# Fitting a nanobody to a hydrophobic patch with a charged rim

The site on this PIN domain-containing protein from Algoriphagus posed a problem of mixed chemistry. Leucine, isoleucine and phenylalanine side chains lay beside lysines, acidic residues and the exposed backbone at the end of the chain. A binder had to cover the nonpolar surface while leaving the polar groups in contact with water or suitable partners.

The target sequence: MVKIFLDTNVVIDLLGKRQPFFEDAKKFLILAQNGLARLFIAECSLGNLFYLAFEVYKIPQLEFSMHEFISICEIASSGKKVISQSLNSEFKDKEDGLQYYTALDNKMDFLITRDKKDFKYGYGKMPVLSPVEFFA

The starting nanobody (VHH): QVQLQESGGGLVQAGGSLRLSCAASGSTSSISVGGWYRQAPGKQREFVAISASLATKYAGSVKGRFTISRDNAKNTVYLQMNSLEPEDTAVYYCNVFMEDRIYWGQGTQVTVSA

Backbone model:
Amino acid sequence: MVKIFLDTNVVIDLLGKRQPFFEDAKKFLILAQNGLARLFIAECSLGNLFYLAFEVYKIPQLEFSMHEFISICEIASSGKKVISQSLNSEFKDKEDGLQYYTALDNKMDFLITRDKKDFKYGYGKMPVLSPVEFFA
Amino acid sequence: QVQLQESGGGLVQAGGSLRLSCAASGSTSSISVGGWYRQAPGKQREFVAISASLATKYAGSVKGRFTISRDNAKNTVYLQMNSLEPEDTAVYYCNVFMEDRIYWGQGTQVTVSA
């Protein structure tokens, strides 16, 4: 089954139903609910996800939305290898590097982000697409 | 209501080729994602190929031999199957993402004889 990795900002779009980005992001949920894809987020991103969702964006009824999300989405784990790969990489944002190498180490078929340029150093190893591009 | 018509299956000798087609009707929307799955007798349905707008992915067992493509003017997804092997014998199912929904074909039989 196709394995699709969602970066943190795409997950925030889903949890907060942030327009216009939500319209294409929600289609990943449709794919997963119909058994056509498995959705993933990095375990190492969960702290940042919780901080952004609860404290920065203060998403209404987030506990409910988060429970719904994790019932559909899986967590991709990483270890010391991914930390070293990110630190030794050309990624300017090493947290983006952590996400990228987590996705790569877990053999994701696609990485989904609205900010493709942030992942340009990984191009060629794994397709990096925006939600709009994936569904175009 | 969207309907899928699959065609292009049949009997072929090992080493031969077939092209499967999956045409969507009943909508003015374009196919966003097209895919092919297959199910051999006594086995679970397995992934074959997926076509998103900018990228494709193939199952390892078919990579280099099969090619998925789309013709949006005809709302049709294709699977070109080359260098066919007896192990490729299965019912092939297309699926498409259109109108924020998933639609499945009824399946087309592909039989590869030694």
């Amino acid at each position: 089954m196709v394995k699709i990795f969602l970066d943190t900002n795409v997950v925030i779009d889903l949890l907060g139903k942030r327009q216009p980005f939500f319209e294409d992001a929600k289609k990943f949920l449709i794919l997963a609910q119909n058994g056509l894809a498995r959705l993933f987020i990095a375990e190492c991103s969960l702290g940042n996800l919780f901080y952004l969702a609860f404290e920065v964006y203060k998403i209404p009824q987030l506990e409910f939305s988060m429970h719904e999300f994790i019932s559909i989405c899986e967590i991709a784990s990483s270890g010391k290898k991914v930390i070293s790969q990110s630190l030794n990489s050309e990624f300017k944002d090493k947290e983006d590097g952590l996400q990228y190498y987590t996705a790569l180490d877990n053999k994701m078929d696609f990485l989904i982000t609205r900010d493709k340029k942030d992942f340009k150093y990984g191009y060629g190893k794994m397709p990096v697409l925006s939600p709009v591009e994936f569904f175009a | 209501q969207v309907q899928l018509q699959e065609s292009g299956g049949g009997l072929v000798q090992a080493g031969g080729s077939l092209r499967l087609s999956c045409a969507a009707s009943g909508s003015t929307s374009s196919i966003s994602v097209g895919g092919w799955y297959r199910q051999a007798p006594g086995k679970q349905r397995e992934f074959v190929a997926i076509s998103a707008s900018l990228a494709t992915k193939y199952a390892g067992s078919v990579k280099g031999r099969f090619t998925i493509s789309r013709d949006n003017a005809k709302n049709t997804v294709y699977l070109q199957m080359n260098s066919l092997e007896p192990e490729d014998t299965a019912v092939y199912y297309c699926n498409v993402f259109m109108e924020d929904r998933i639609y499945w074909g009824q399946g087309t039989q592909v039989t590869v004889s030694a």

All structures and binding outcomes here were predicted by computation, not measured. Residues are numbered sequentially along each chain, not by an antibody scheme. Each variant was built from the best design so far, called the baseline, and compared with it.

## 1. Asn95 to Trp

The predicted binding outcome for Asn95 to Trp, compared with the starting design, was a large gain. In the binder's CDR3 loop, Asn95 had touched only the target's Leu36, whereas tryptophan reached Leu31 as well. Its broad indole ring probably buried these leucines far better than a small polar amide could. Trp95 entered the baseline.

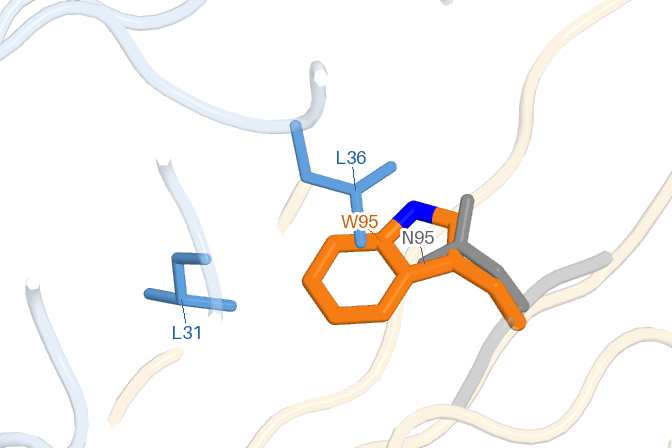
Asn95 to Trp, with the old side chain in gray, the new one in orange, and target residues Leu31 and Leu36 in blue. The close-ups each come from a single predicted structure, whose polar contacts are dashed; some don't hold up in repeat predictions, and the text doesn't count them.

## 2. Ile102 to Val

The Ile102 to Val variant was predicted to bind neither more strongly nor more weakly than the baseline. Both side chains at this CDR3 position rested against the target's Asn34 and Leu36, so the extra carbon of isoleucine apparently added little. The baseline kept Ile102.

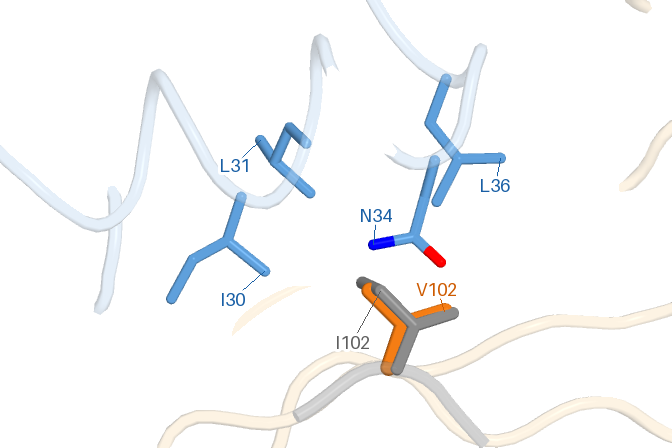
Ile102 to Val, shown with target residues Ile30, Leu31, Asn34 and Leu36.

## 3. Ser53 to Thr and Ala55 to Glu

Ser53 to Thr with Ala55 to Glu, both in CDR2, was expected to leave affinity intact. Ser53 had formed a hydrogen bond to the backbone of the target's Glu133, while threonine leaned on the target's Leu129 instead. Glu55 met the target's Phe110 and Pro127, as alanine had, and the binder's Ile50 lost contact with Phe110. These shifts may have been minor or may have offset each other. Neither substitution was kept.

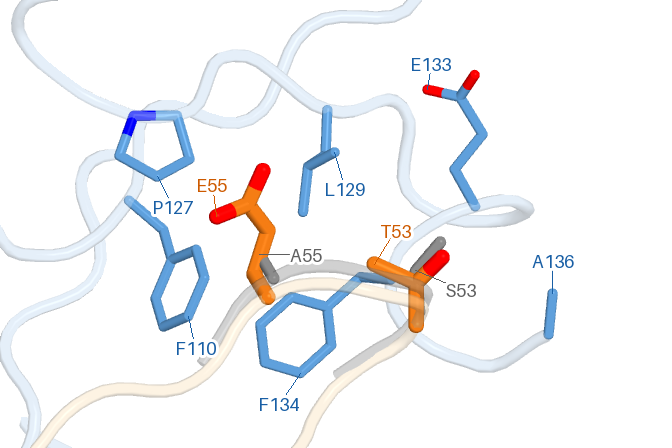
Ser53 to Thr and Ala55 to Glu, shown with target residues Phe110, Pro127, Leu129, Glu133, Phe134 and Ala136.

## 4. Ser53 to Asn

Ser53 to Asn seemed not to matter for predicted binding. Asparagine preserved the hydrogen bond to the target's Glu133 backbone, touched Ala136, and added a backbone-to-backbone hydrogen bond with Phe134. The added contacts brought no evident benefit, perhaps because polar groups must give up bonds to water to bond with each other. Ser53 stayed.

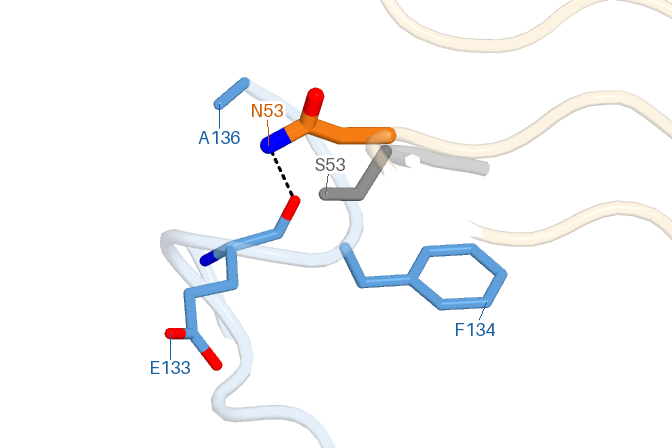
Ser53 to Asn, shown with target residues Glu133, Phe134 and Ala136.

## 5. Ala55 to Lys and Phe97 to Ile

For Ala55 to Lys with Phe97 to Ile, the computed binding outcome was a loss. Lys55 retained alanine's contacts with the target's Phe110 and Pro127. In CDR3, Phe97 had spanned the target's Lys27, Ile30, Leu31 and Phe135, but isoleucine reached only Leu31 and Phe135. Other binder residues picked up contacts with the target's Met1, Lys27 and Ile30 without making up the difference.

The shorter reach of isoleucine was a plausible cause, although neither substitution was tested alone. Both were discarded.

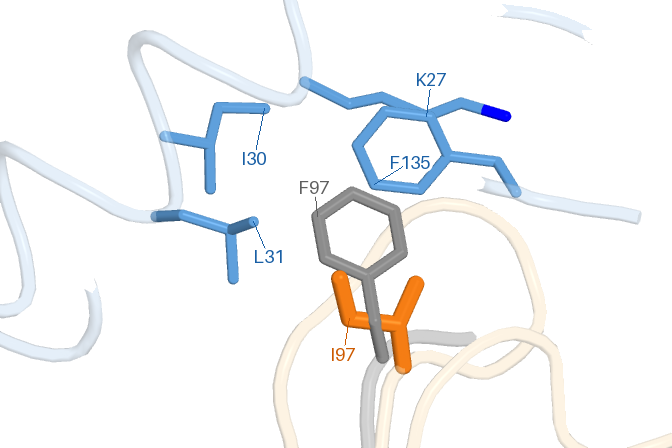
Phe97 to Ile, shown with target residues Lys27, Ile30, Leu31 and Phe135.

## 6. Ile50 to Val and Ser53 to Glu

The variant combining Ile50 to Val and Ser53 to Glu was modelled as a weaker binder than the baseline. Ile50 in CDR2 had bridged the target's Val2 and Phe110, and valine held only Val2. Glu53 gave up serine's hydrogen bond to the target's Glu133 backbone and lay against Ala136. Elsewhere, the binder's Leu54 gained contact with the target's Leu129, and the binder's Lys57 formed a salt bridge with the target's Asp109.

Poorer coverage of Phe110, or a negative charge near the target's acidic Glu133, could have been responsible, but the effects could not be separated. The baseline was unchanged.

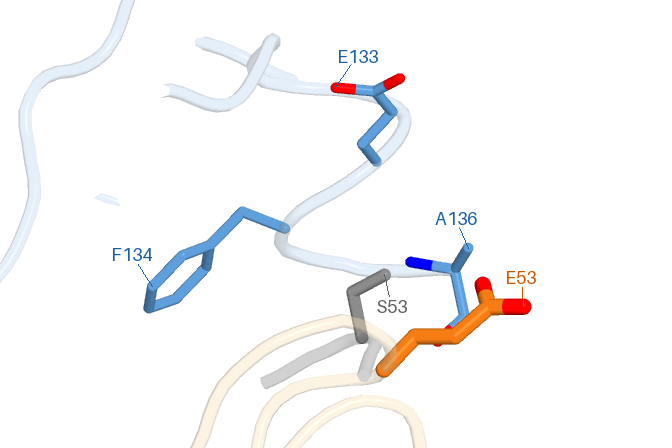
Ser53 to Glu, shown with target residues Glu133, Phe134 and Ala136.

## 7. Ser32 to Glu and Ile102 to Val

Ser32 to Glu together with Ile102 to Val was expected to raise affinity. In CDR1, Ser32 had touched the target's Phe135 and hydrogen-bonded to its backbone. Glutamate stayed against Phe135 but exchanged that bond for a salt bridge with the target's Lys27, while the binder's Asp100 lost its own bridge to that lysine. Val102 kept the contacts with the target's Asn34 and Leu36.

Because Ile102 to Val alone had been neutral on the same baseline, Glu32 was the likelier source of the gain, perhaps as a better placed partner for Lys27. Both substitutions were carried forward.

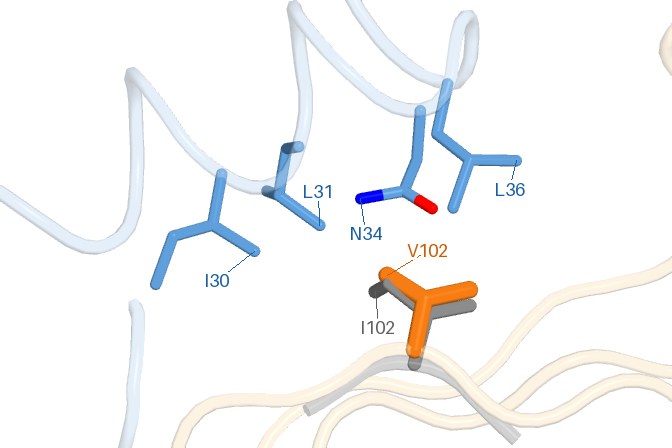
Ile102 to Val, shown with target residues Ile30, Leu31, Asn34 and Leu36.

## 8. Asp100 to Glu

Asp100 to Glu appeared to make no difference to computed binding. Either acid at this CDR3 position formed a salt bridge with the target's Lys26. The longer glutamate also approached the like charge of the target's Glu23, so its extra reach offered no new attraction. Asp100 remained.

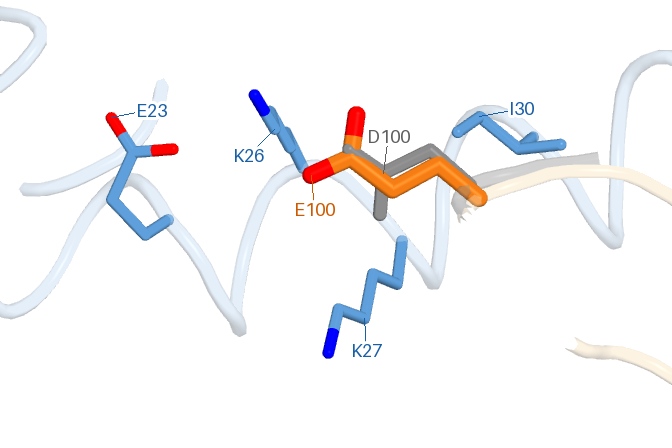
Asp100 to Glu, shown with target residues Glu23, Lys26, Lys27 and Ile30.

## 9. Glu32 to Asp and Trp95 to Asn

Against the baseline, the predicted outcome for Glu32 to Asp with Trp95 to Asn was a large loss. Aspartate maintained the salt bridge to the target's Lys27 but no longer touched Phe135. Asn95 kept the target's Leu36 and lost Leu31. Hydrogen bonds rearranged elsewhere, and the binder's Val33 and Ile50 lost contact with the target's Phe134 and Phe110, respectively.

Since this variant undid the large gain of variant 1, removing the indole probably explained much of the loss. The cost of the shorter acid, if any, remained unknown. Glu32 and Trp95 were retained.

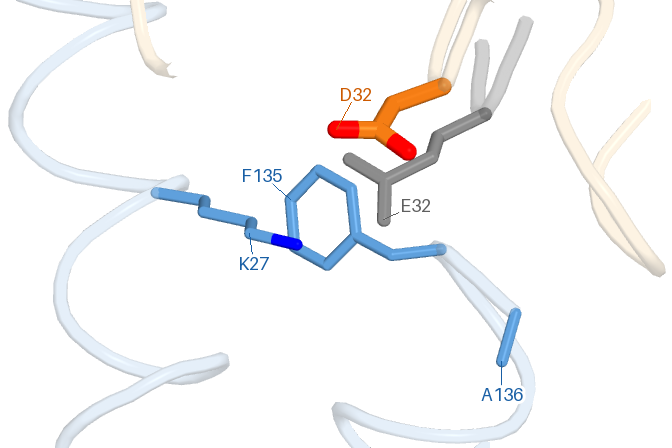
Glu32 to Asp, shown with target residues Lys27, Phe135 and Ala136.

## 10. Phe97 to Met

The Phe97 to Met variant was computed to be neither a stronger nor a weaker binder. Methionine covered the target's Lys27, Ile30, Leu31 and Phe135, just as phenylalanine had. The binder's Asp100 regained a salt bridge to Lys27 but also came near the target's acidic Glu23. A long, flexible nonpolar chain could apparently stand in for the ring. The baseline kept Phe97.

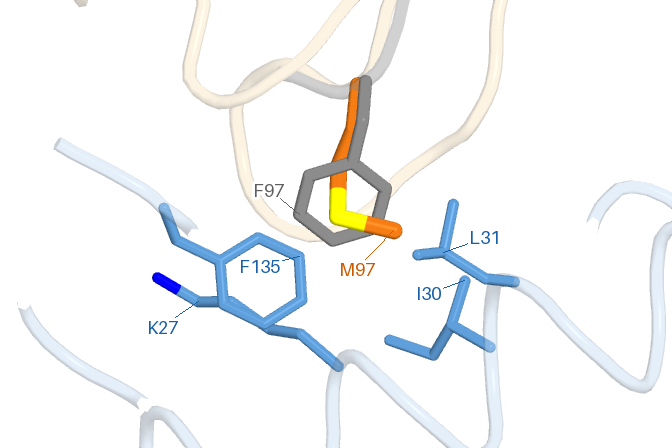
Phe97 to Met, shown with target residues Lys27, Ile30, Leu31 and Phe135.

## 11. Phe97 to Thr

Phe97 to Thr was expected to lower affinity. Threonine lost the ring's contacts with the target's Lys27 and Ile30 and only grazed Leu31 and Phe135. Being short and partly polar, it probably left this nonpolar surface poorly covered. It was not adopted.

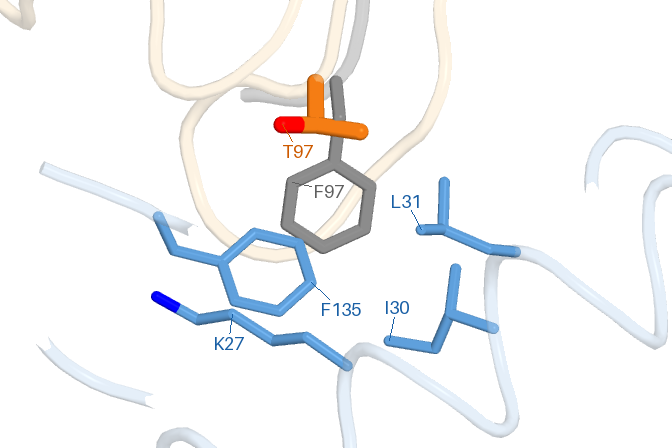
Phe97 to Thr, shown with target residues Lys27, Ile30, Leu31 and Phe135.

## 12. Phe97 to Leu

Phe97 to Leu seemed to have little bearing on modelled binding. Leucine lost contact with the target's Ile30 and Leu31 but held Lys27 and Phe135. The binder's Glu32 and Ser53 also settled against the target's Lys27 and Ala136, respectively.

Phenylalanine, methionine and leucine all reached Lys27, whose hydrocarbon stem offers nonpolar surface, whereas the beta-branched isoleucine and threonine did not. That reach may have mattered more than aromaticity. Phe97 stayed in place.

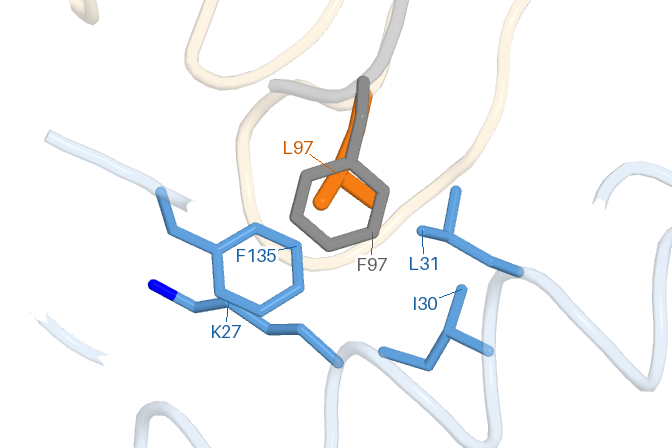
Phe97 to Leu, shown with target residues Lys27, Ile30, Leu31 and Phe135.

## 13. Ser53 to His

The predicted binding outcome for Ser53 to His was a wash. In place of serine's bond to the target's Glu133 backbone, His53 lay against Glu133 and Ala136 and formed hydrogen bonds with the backbones of Phe134 and Ala136. The binder's Leu54 and Ala55 also gained contacts, but its framework residue Arg70 lost a hydrogen bond to Ala136. The exchanges may have balanced out, and Ser53 was kept.

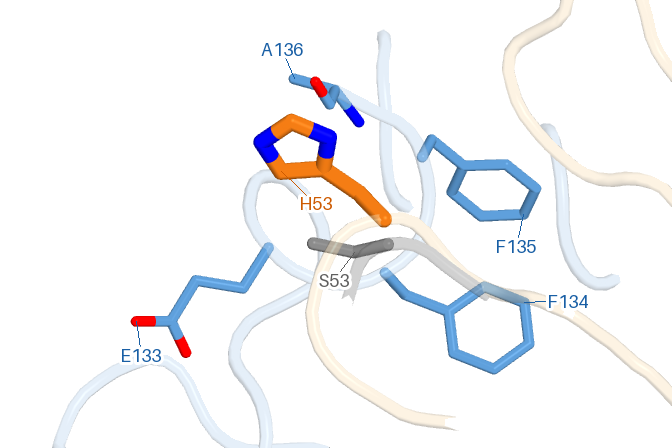
Ser53 to His, shown with target residues Glu133, Phe134, Phe135 and Ala136.

## 14. Ser53 to Gly

The Ser53 to Gly variant was predicted to be a stronger binder than the baseline. The hydrogen bond to the target's Glu133 gave way to a backbone-to-backbone bond with Phe134. Asparagine and histidine had made that same bond without a gain, so the contacts alone did not explain the result. Glycine, which has no side chain and allows unusual backbone angles, may have let CDR2 approach with less strain. Gly53 joined the baseline.

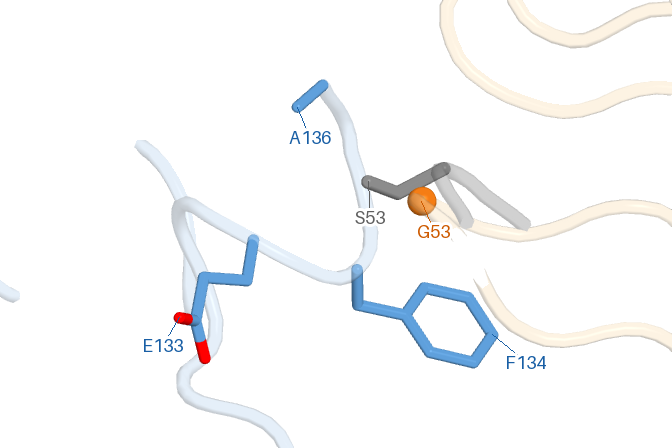
Ser53 to Gly, shown with target residues Glu133, Phe134 and Ala136.

## 15. Ala55 to Tyr

Ala55 to Tyr was expected to leave affinity unchanged. Tyrosine kept alanine's contacts with the target's Phe110 and Pro127 and extended to Leu129. The larger ring brought no clear benefit, suggesting that alanine already supplied the useful packing here. Ala55 remained.

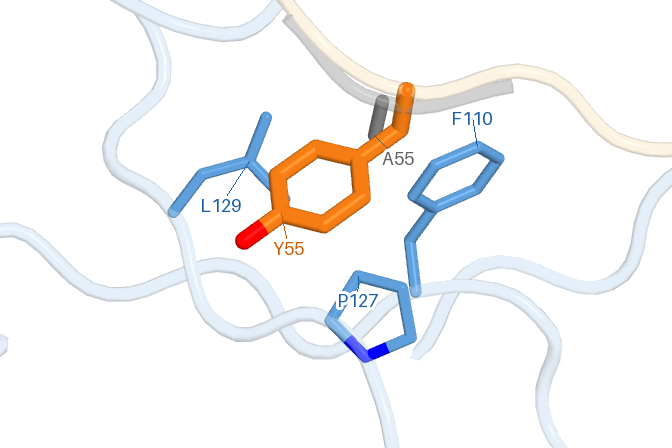
Ala55 to Tyr, shown with target residues Phe110, Pro127 and Leu129.

## What the target wanted from a binder

The best design was variant 14, which carried Ser32 to Glu, Ser53 to Gly, Asn95 to Trp and Ile102 to Val. It was predicted to bind far better than the starting nanobody, and its interface was modelled with confidence.

The final sequence: QVQLQESGGGLVQAGGSLRLSCAASGSTSSIEVGGWYRQAPGKQREFVAISAGLATKYAGSVKGRFTISRDNAKNTVYLQMNSLEPEDTAVYYCWVFMEDRVYWGQGTQVTVSA

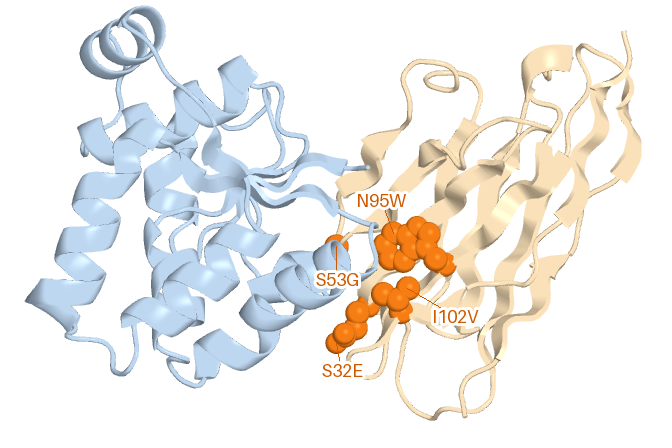
The whole final complex, with the target in pale blue, the binder in pale orange, and side chains that differ from the start as orange spheres.

The predictions most clearly favored nonpolar coverage by CDR3. This meant tryptophan at binder position 95, over the target's Leu31 and Leu36, and phenylalanine, methionine or leucine at position 97, reaching from the target's Lys27 to Phe135. Around that core, they favored glycine at binder position 53, beside the target's terminal backbone, and probably glutamate at position 32, paired with the target's Lys27.

Other binder positions were more permissive, accepting alanine or tyrosine at 55, either acid at 100, and isoleucine or valine at 102. The predictions argued against small polar residues at 95 or 97, and against pairing Lys55 with Ile97 or Val50 with Glu53. They also gave no reason to enlarge positions 53 or 55 merely to add contacts.